Refining a minibinder against a bacterial adenylyltransferase

The target is a probable nicotinate-nucleotide adenylyltransferase from Desulfobulbaceae, a type of enzyme that helps make NAD. The binding site spans helices and loops, mixing hydrophobic side chains with polar and charged ones.

Target sequence: MRARIGLFGGTFDPVHYGHLRLAESALSECGLDRIVFIPAAMPPHKAASELTPFHHRVEMLRLALHDRTEFECSLVEAQLPVPTYTVETLRNFHRQYAPDTDFYFLTGLDAFLEIQTWKEYNRLLAMASFVVSEREREKLAPLKAQLAGELGYSTAGHMWKSNDDRLPIYFLTKAPLTVSSSTIRRKIRLGEPINDMVPEVVYRYIRANKLYQGKAGQ

Starting minibinder, 94 residues: DDDDDDDDEEEKELAEKLLMEMNSIANKLYVLAVENNNNITDDEVIEKFKELAEELEAVIKELLKLKDYDEYLEEMKKEVMSEIREVLKRLLSR

In silico complex, binder last:
């Protein structure tokens, strides 16, 4: 039986219910065995001062995933040369896992629409099936359709297929939560409540370590 | 010490690179601690810790040579050093 592994890269600064909702939707809609959350060590488009220290983001993530056996956290990006690119992360997973493993890379539609700016993006599309969560579906539908044409995918329902070595792309049907890490960071800086945006354990960690109370992050 | 203005951008770029390297080493030390339950007794783990500590020392020595940097880089240096101290506390708390 082929293993079906979801890979969920992100800064998780902090992790929030939007991330958990996306992972849960992918798990059920794509029939995945597990979701591996992959906190970014040093993404290529963020300055070191703009990102909360890795150990804090990892601890918040571990707290958020504590009671979910189908969710796990990989610290692999801390072991890779910086800055870390997704293609290098996926190469590491392909070396680490059995050859009969199917990888599913979870992302939001807004990020996926920029896929052509990602290092070696055609190779990425051959290394994993992308699983896309659609926020602002009606607003972004024209850009989505344009991208399908530019990449040469045929579309059928919630799936895109190609005739080459690239893997299918799946679009999740369950509505995402409209929560973002940047909104959470801004609300904390302004003294506004965030209780409905993160798990309680994550909220307590943020308070205990006085995270996000200083200068606004980008 | 060297106050020549034409070197400032090269020193800023080098300082940023060194801070990235310090942060990367801090991340590796953290992973080493977490994967070994903050218990560094295995000879192979001790050797990896020594290698990372030597790398960190070398980067710190290079960073300390850079006396002319702006307030932004000074704040970054403080943040990364604070992270490293926190990680070292975890490694040495036994």
């Amino acid at each position: 039986m082929r293993a079906r592994i979801g890979l969920f890269g992100g800064t998780f600064d902090p992790v929030h219910y939007g991330h958990l909702r996306l992972a849960e939707s992918a798990l059920s809609e794509c029939g995945l065995d597990r979701i591996v959350f992959i906190p970014a060590a040093m993404p290529p488009h963020k300055a070191a001062s703009e990102l909360t220290p890795f150990h804090h983001r990892v601890e918040m993530l571990r707290l958020a995933l504590h009671d979910r056996t189908e969710f796990e956290c990989s610290l692999v990006e801390a072991q890779l040369p910086v800055p870390t690119y997704t293609v290098e992360t996926l190469r590491n997973f392909h070396r680490q896992y059995a050859p009969d493993t199917d990888f599913y890379f979870l992302t939001g539609l807004d990020a996926f629409l920029e896929i052509q700016t990602w290092k070696e993006y055609n190779r990425l599309l051959a290394m994993a099936s992308f699983v896309v969560s659609e926020r602002e579906r009606e607003k972004l539908a024209p850009l989505k359709a344009q991208l399908a044409g530019e990449l040469g995918y045929s579309t059928a329902g919630h799936m895109w297929k190609s005739n080459d070595d690239r893997l299918p792309i799946y679009f999740l049907t369950k509505a995402p939560l409209t929560v973002s890490s940047s909104t959470i960071r801004r609300k904390i800086r302004l003294g506004e409540p965030i209780n409905d945006m993160v798990p309680e354990v994550v909220y307590r960690y943020i308070r205990a370590n006085k995270l996000y109370q200083g200068k606004a992050g980008q | 010490d060297d106050d020549d203005d034409d070197d400032d951008e090269e020193e800023k770029e080098l300082a940023e690179k060194l801070l990235m390297e310090m942060n990367s080493i801090a991340n590796k030390l953290y992973v080493l601690a977490v994967e070994n339950n903050n218990n560094i007794t295995d000879d192979e783990v001790i050797e990896k810790f020594k290698e990372l500590a030597e790398e960190l020392e070398a980067v710190i020595k290079e960073l300390l040579k850079l006396k002319d940097y702006d307030e932004y880089l000074e704040e970054m240096k403080k943040e990364v050093m604070s992270e490293i101290r926190e990680v070292l506390k975890r490694l040495l708390s036994r």

The binder's first helix lies against target residues including Met42, Phe54 and Leu75, while its third runs past Ser49, Pro53 and Glu59. Every structure and binding effect here comes from computation, not measurement. Each step alters the parent, meaning the best design so far, and is compared with it.

The first step puts tryptophan in place of Met76, a third-helix residue resting on the target's Ser49. There is reason to expect that this makes binding stronger, and the change is kept. Trp76 sits against the target's Ala48 instead, where its broad ring probably covers the surface better than a flexible methionine.

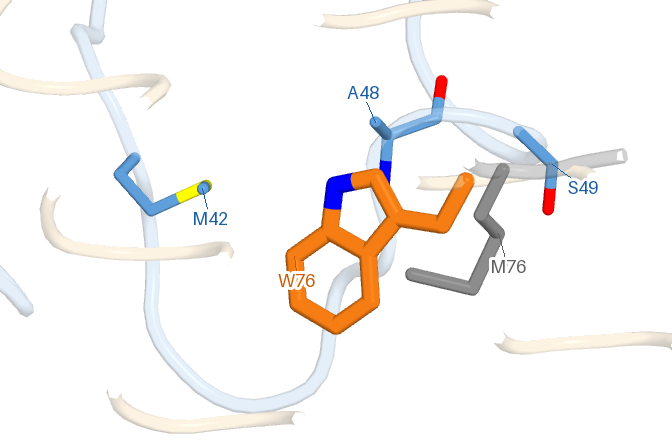
Tryptophan (orange) in place of Met76 (gray), with target residues Met42, Ala48 and Ser49 in blue. Only one of the repeated predictions is pictured each time, with dashes for its possible hydrogen bonds; the text follows the consensus of the predictions, so the two can differ.

Next comes serine in place of Glu83, which touches the target's Pro53 and His55 from the third helix. When serine is introduced into the parent, predicted binding improves, so it stays. Ser83 retains the Pro53 contact, suggesting that a short, neutral side chain fits here more easily than a long, charged one.

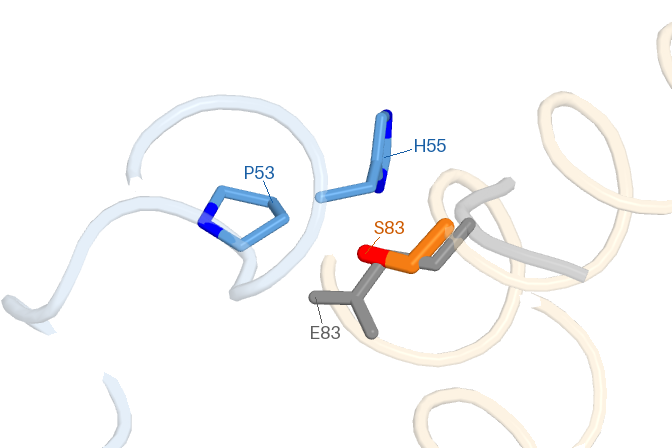
Serine in place of Glu83, beside the target's Pro53 and His55.

The first helix then gets arginine in place of Lys28 and asparagine in place of Val31. Lys28 grazes the target's Ala78 and Gln79, and Val31 leans on its Leu75. Incorporating both is predicted to reduce affinity sharply, and the parent stands. The variant cannot be placed reliably on the target. A polar amide may be a poor partner for leucine, though neither change is tested alone.

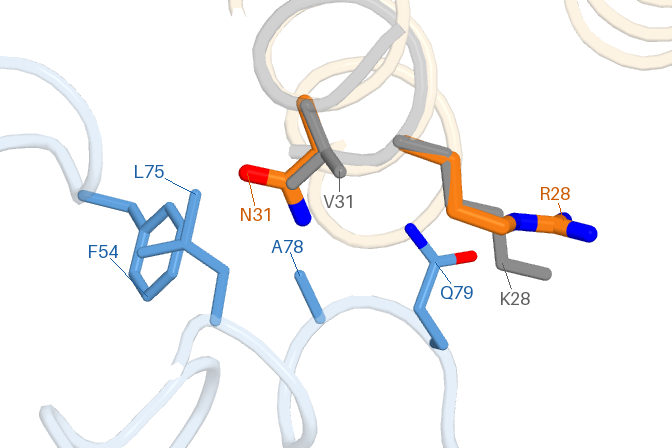
Arginine in place of Lys28 and asparagine in place of Val31, overlaid on the parent's pose near the target's Leu75, Ala78 and Gln79.

Another step combines histidine in place of Asn27, glycine in place of Glu79 and glutamate in place of Arg90. Asn27, in the first helix, meets the target's Phe54 and hydrogen-bonds to its Ala41 backbone. In the third helix, Glu79 brushes the target's Pro53 and Arg90 forms a salt bridge with its Glu59. Under these changes, predicted affinity goes far down, and all are dropped. No dependable pose emerges. Crowding by histidine, helix loosening by glycine and repulsion from Glu59 could each contribute.

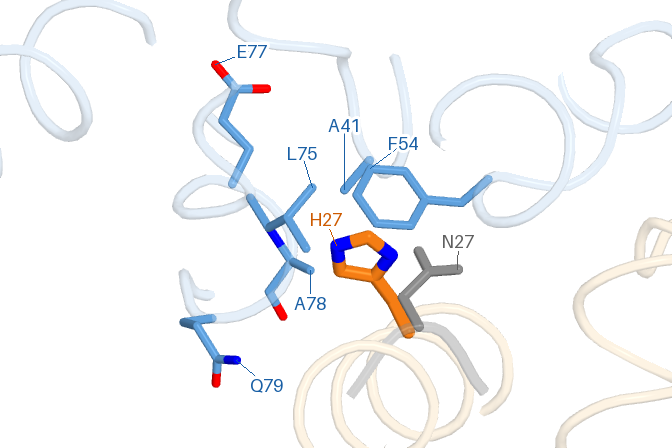
Histidine in place of Asn27, overlaid on the parent's pose near the target's Ala41 and Phe54.

Now come isoleucine in place of Tyr30, aspartate in place of Glu79 and glutamine in place of Arg90. Tyr30, in the first helix, nestles against the target's Phe54, His55 and Val58 and hydrogen-bonds to Glu59, while the other two make the contacts just described. Carrying these changes, the binder forms a modelled interaction much weaker than that of the parent, which is retained. The variant's placement is uncertain, but removing both the tyrosine and the arginine plausibly costs it the hold on Glu59.

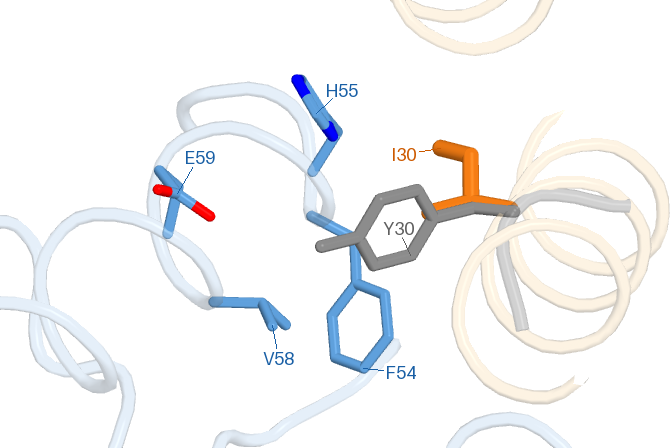
Isoleucine in place of Tyr30, with the target's Phe54, His55, Val58 and Glu59.

The next change is histidine in place of Ser24, a first-helix residue that just reaches the target's Val82. With histidine, the binder is predicted to grip the target about the same, so serine remains. The ring makes fuller contact with Val82, apparently without a net benefit.

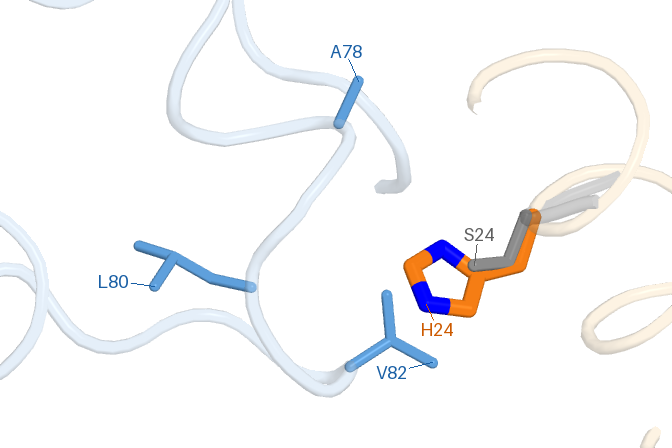
Histidine in place of Ser24, near the target's Ala78, Leu80 and Val82.

Aspartate in place of Asn23 arrives together with lysine in place of Tyr72. Asn23, in the first helix, touches the target's Met42, and Tyr72, in the third, touches its Ser49. There is reason to expect that the pair strengthens binding, and both are carried forward. Asp23 still meets Met42, while Lys72 has no lasting contact with the target. These contacts do not explain the gain.

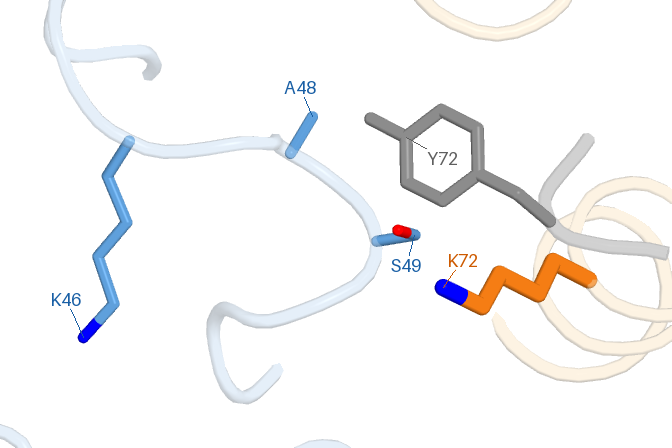
Lysine in place of Tyr72, with the target's Lys46, Ala48 and Ser49.

A single change follows, arginine in place of Tyr30, whose ring lies on the target's Phe54, His55 and Val58 and whose hydroxyl bonds to Glu59. When arginine enters the parent, predicted binding is greatly weakened, and tyrosine stays. There is no trustworthy pose to inspect. Arginine could in principle pair with Glu59, so the result suggests that aromatic packing matters, as the earlier isoleucine variant also hints.

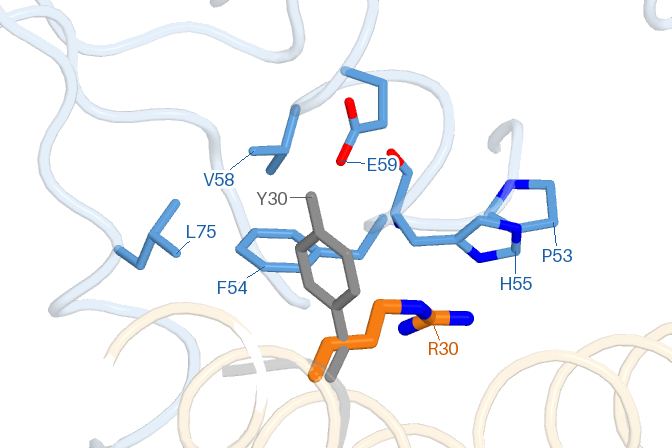
Arginine in place of Tyr30, overlaid on the parent's pose by the target's Phe54, His55, Val58 and Glu59.

The next step brings glutamate in place of Asp23 and glutamine in place of both Glu75 and Glu79. Asp23 rests on the target's Met42, Glu79 now skims its Ser49, and Glu75, in the third helix, has no regular partner on the target. Incorporating the set is expected to boost affinity, and it becomes the parent. Glu23 keeps the Met42 contact and Gln75 stays unengaged, but Gln79 settles on the target's Pro53 and hydrogen-bonds to its Leu51 backbone. An amide can donate a hydrogen bond where a carboxylate cannot, which may help, although the changes are not separated.

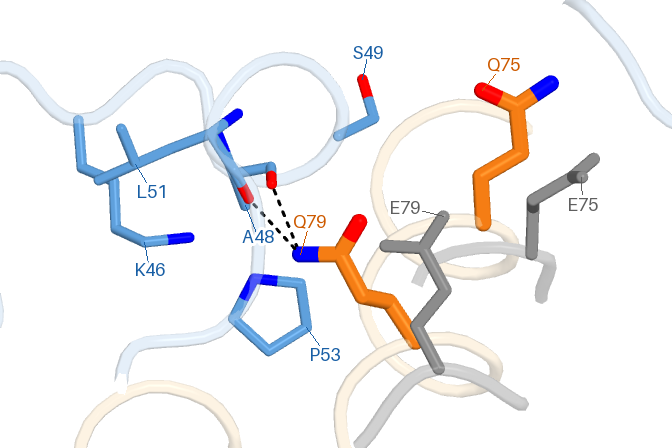
Glutamine in place of Glu75 and Glu79, near the target's Ser49, Leu51 and Pro53.

Then glutamate goes in place of both Asn27, which contacts the target's Phe54, and Gln75, which has no stable target contact. Under this pair, computed affinity falls steeply, and neither is kept. Glu27 lies against the target's Ala41 and Phe54, while Glu75 remains free. Burying a charge beside these nonpolar residues is a likely cost, though the reversal at position 75 may contribute.

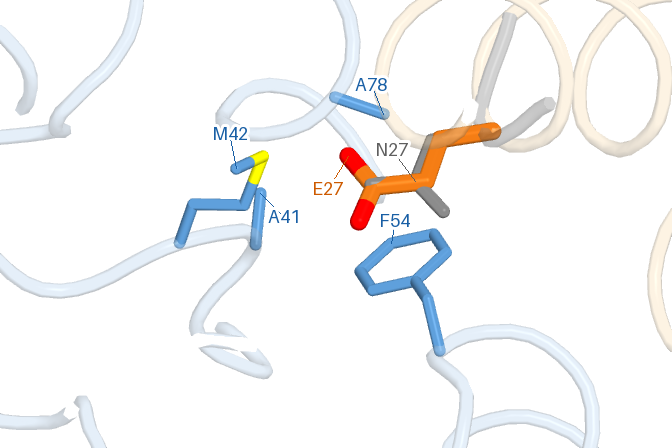
Glutamate in place of Asn27, with the target's Ala41, Met42 and Phe54.

Proline in place of Glu23 alters a residue lying against the target's Met42. Carrying proline, the binder forms a predicted interaction weaker than the parent's, so glutamate remains. Pro23 still touches Met42, and the binder's Ser82 even gains hydrogen bonds to the target's His55. Proline lacks the backbone hydrogen a helix relies on, so strain in the first helix may outweigh those gains.

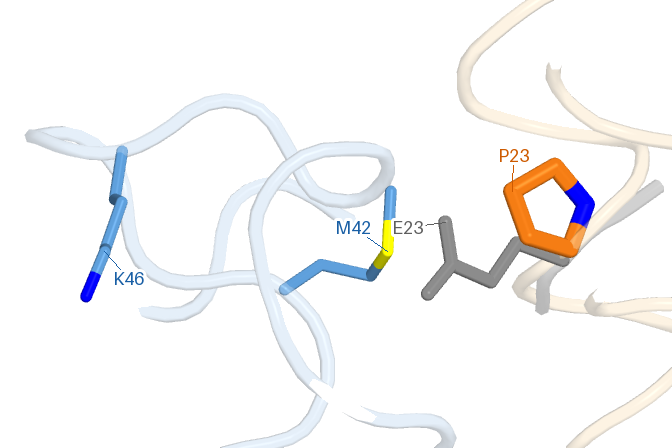
Proline in place of Glu23, beside the target's Met42 and Lys46.

Glycine in place of Ser83 removes a side chain now in light contact with the target's Pro53 and His55. With glycine, the binder is expected to grip the target less well, and serine is retained. Gly83 only brushes His55, and the binder's Gln79 loses its hold on the target's Leu51 and Pro53. A more flexible third helix could account for that knock-on effect.

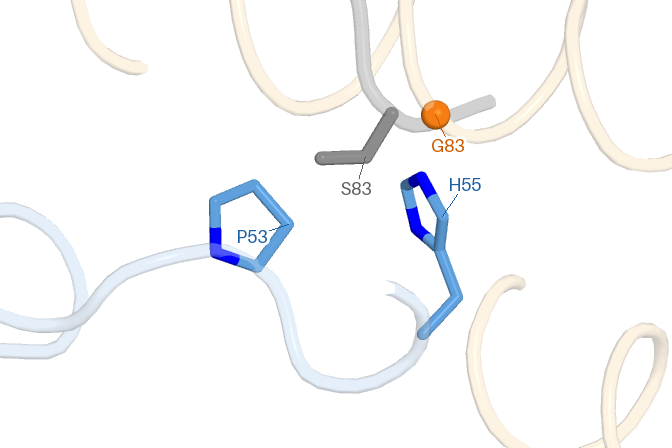
Glycine in place of Ser83, with the target's Pro53 and His55.

Next are aspartate in place of Glu23, isoleucine in place of Lys28 and methionine in place of Gln79. On the target, Glu23 contacts Met42, Lys28 grazes Ala78 and Gln79, and the binder's own Gln79 engages Pro53 and the Leu51 backbone. There is reason to expect that this combination makes binding weaker, and it is set aside. Asp23 only skims Ala41 and Met42, Ile28 skims Ala78, and Met79 keeps Pro53 but loses the backbone bond. Elsewhere, the binder's Ser24 leaves Val82, while its Val31, Trp76 and Ser83 gain contacts. The lost bond and looser packing may outweigh these additions, but no change can be singled out.

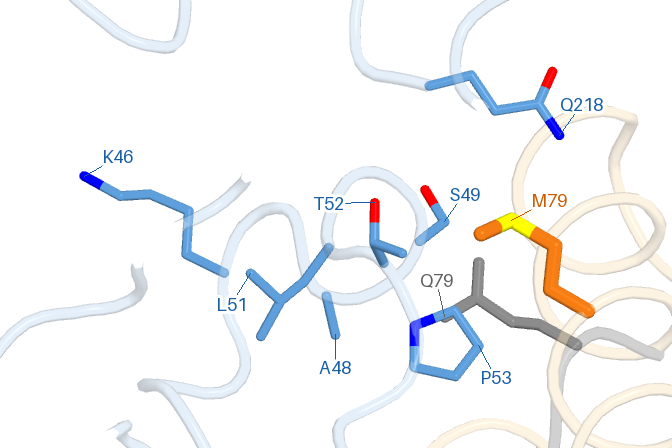
Methionine in place of the binder's Gln79, near the target's Ala48, Leu51 and Pro53.

Another step puts tryptophan in place of Asn38, in a loop, and leucine in place of Ala53, in the second helix. Neither old residue consistently touches the target. When both are introduced, predicted binding improves, giving a new parent. Trp38 just reaches the target's Glu59, and Leu53 stays off the interface. So little contact explains little, and the pair may instead steady the binder's fold.

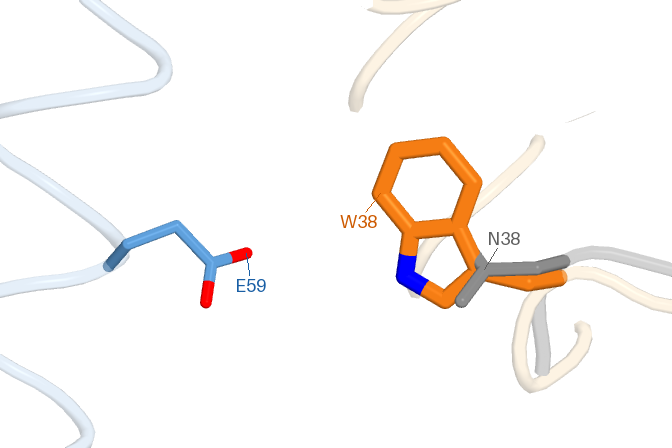
Tryptophan in place of Asn38, with the target's Glu59.

Lysine in place of Glu51 reverses a second-helix charge that has no sustained target contact. Incorporating it is not expected to alter affinity appreciably, and the parent stands. Lys51 is likewise unengaged, probably too distant to matter.

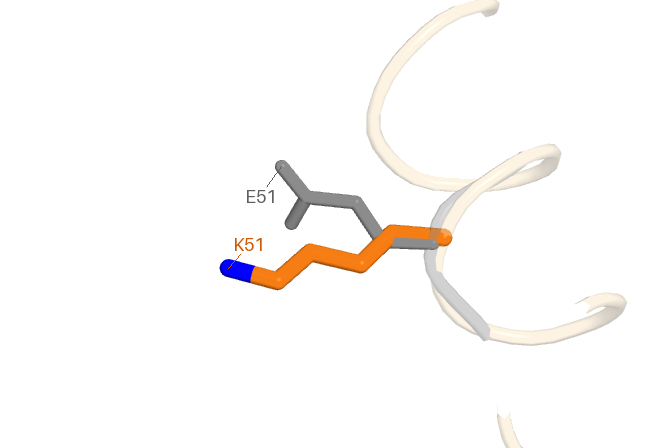
Lysine in place of Glu51, with no target residue close enough to show.

Also in the second helix come alanine in place of Glu57 and lysine in place of Glu62, both away from the interface. Under these changes, predicted affinity holds about steady, and they are not adopted. Neither new residue engages the target, again suggesting that charge here has little influence.

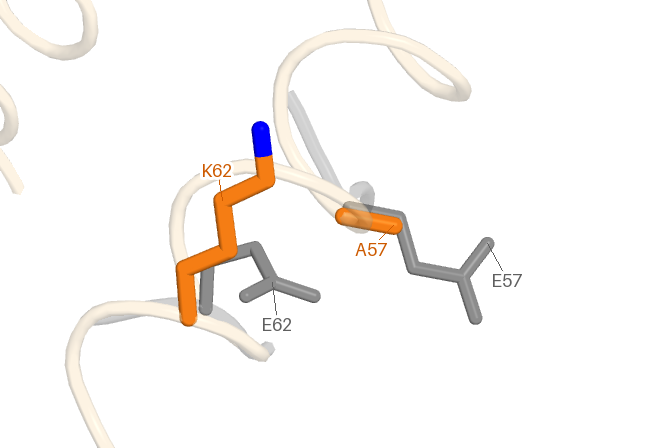
Alanine in place of Glu57 and lysine in place of Glu62, with no target residue nearby.

The best design overall is the parent that gained Trp38 and Leu53, which also carries Glu23, Lys72, Gln75, Trp76, Gln79 and Ser83. It is predicted to bind far better than the starting design, with a confidently modelled interface.

Final sequence: DDDDDDDDEEEKELAEKLLMEMESIANKLYVLAVENNWNITDDEVIEKFKELLEELEAVIKELLKLKDYDEKLEQWKKQVMSSIREVLKRLLSR

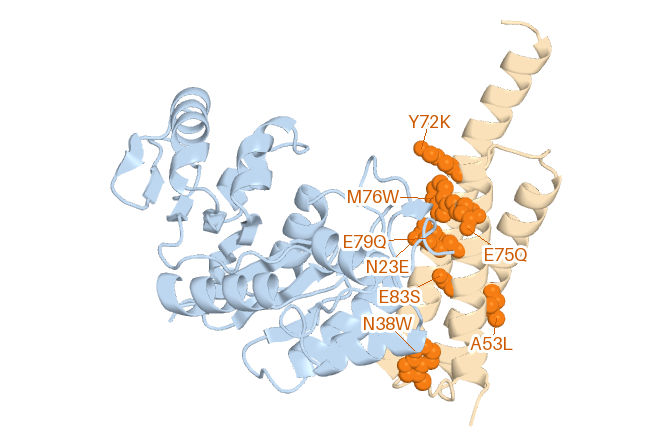
The final complex, with the target pale blue, the binder pale orange and side chains that differ from the start as orange spheres.

On the binder's first helix, the predictions favor an aromatic Tyr30 that covers the target's Phe54, His55 and Val58 and hydrogen-bonds to Glu59. A neutral Asn27 against Phe54 and a hydrophobic Val31 against Leu75 also appear preferred, judging from combined changes. The binder's Met20, Glu23 and Ser24 complete this face, together covering the target's Met42, Val82 and Pro83.

On the third helix, they favor a broad Trp76 against the target's Ala48 and a small Ser83. The best design also offers an amide, Gln79, to the target's backbone at Ala48 and Leu51, an acidic Glu86 to His55 and His56, and a positive Arg90 to Glu59. The predictions argue against proline or glycine within the contacting helices and against losing the Tyr30 ring, and more tentatively against a negative charge beside Phe54 or giving up the salt bridge.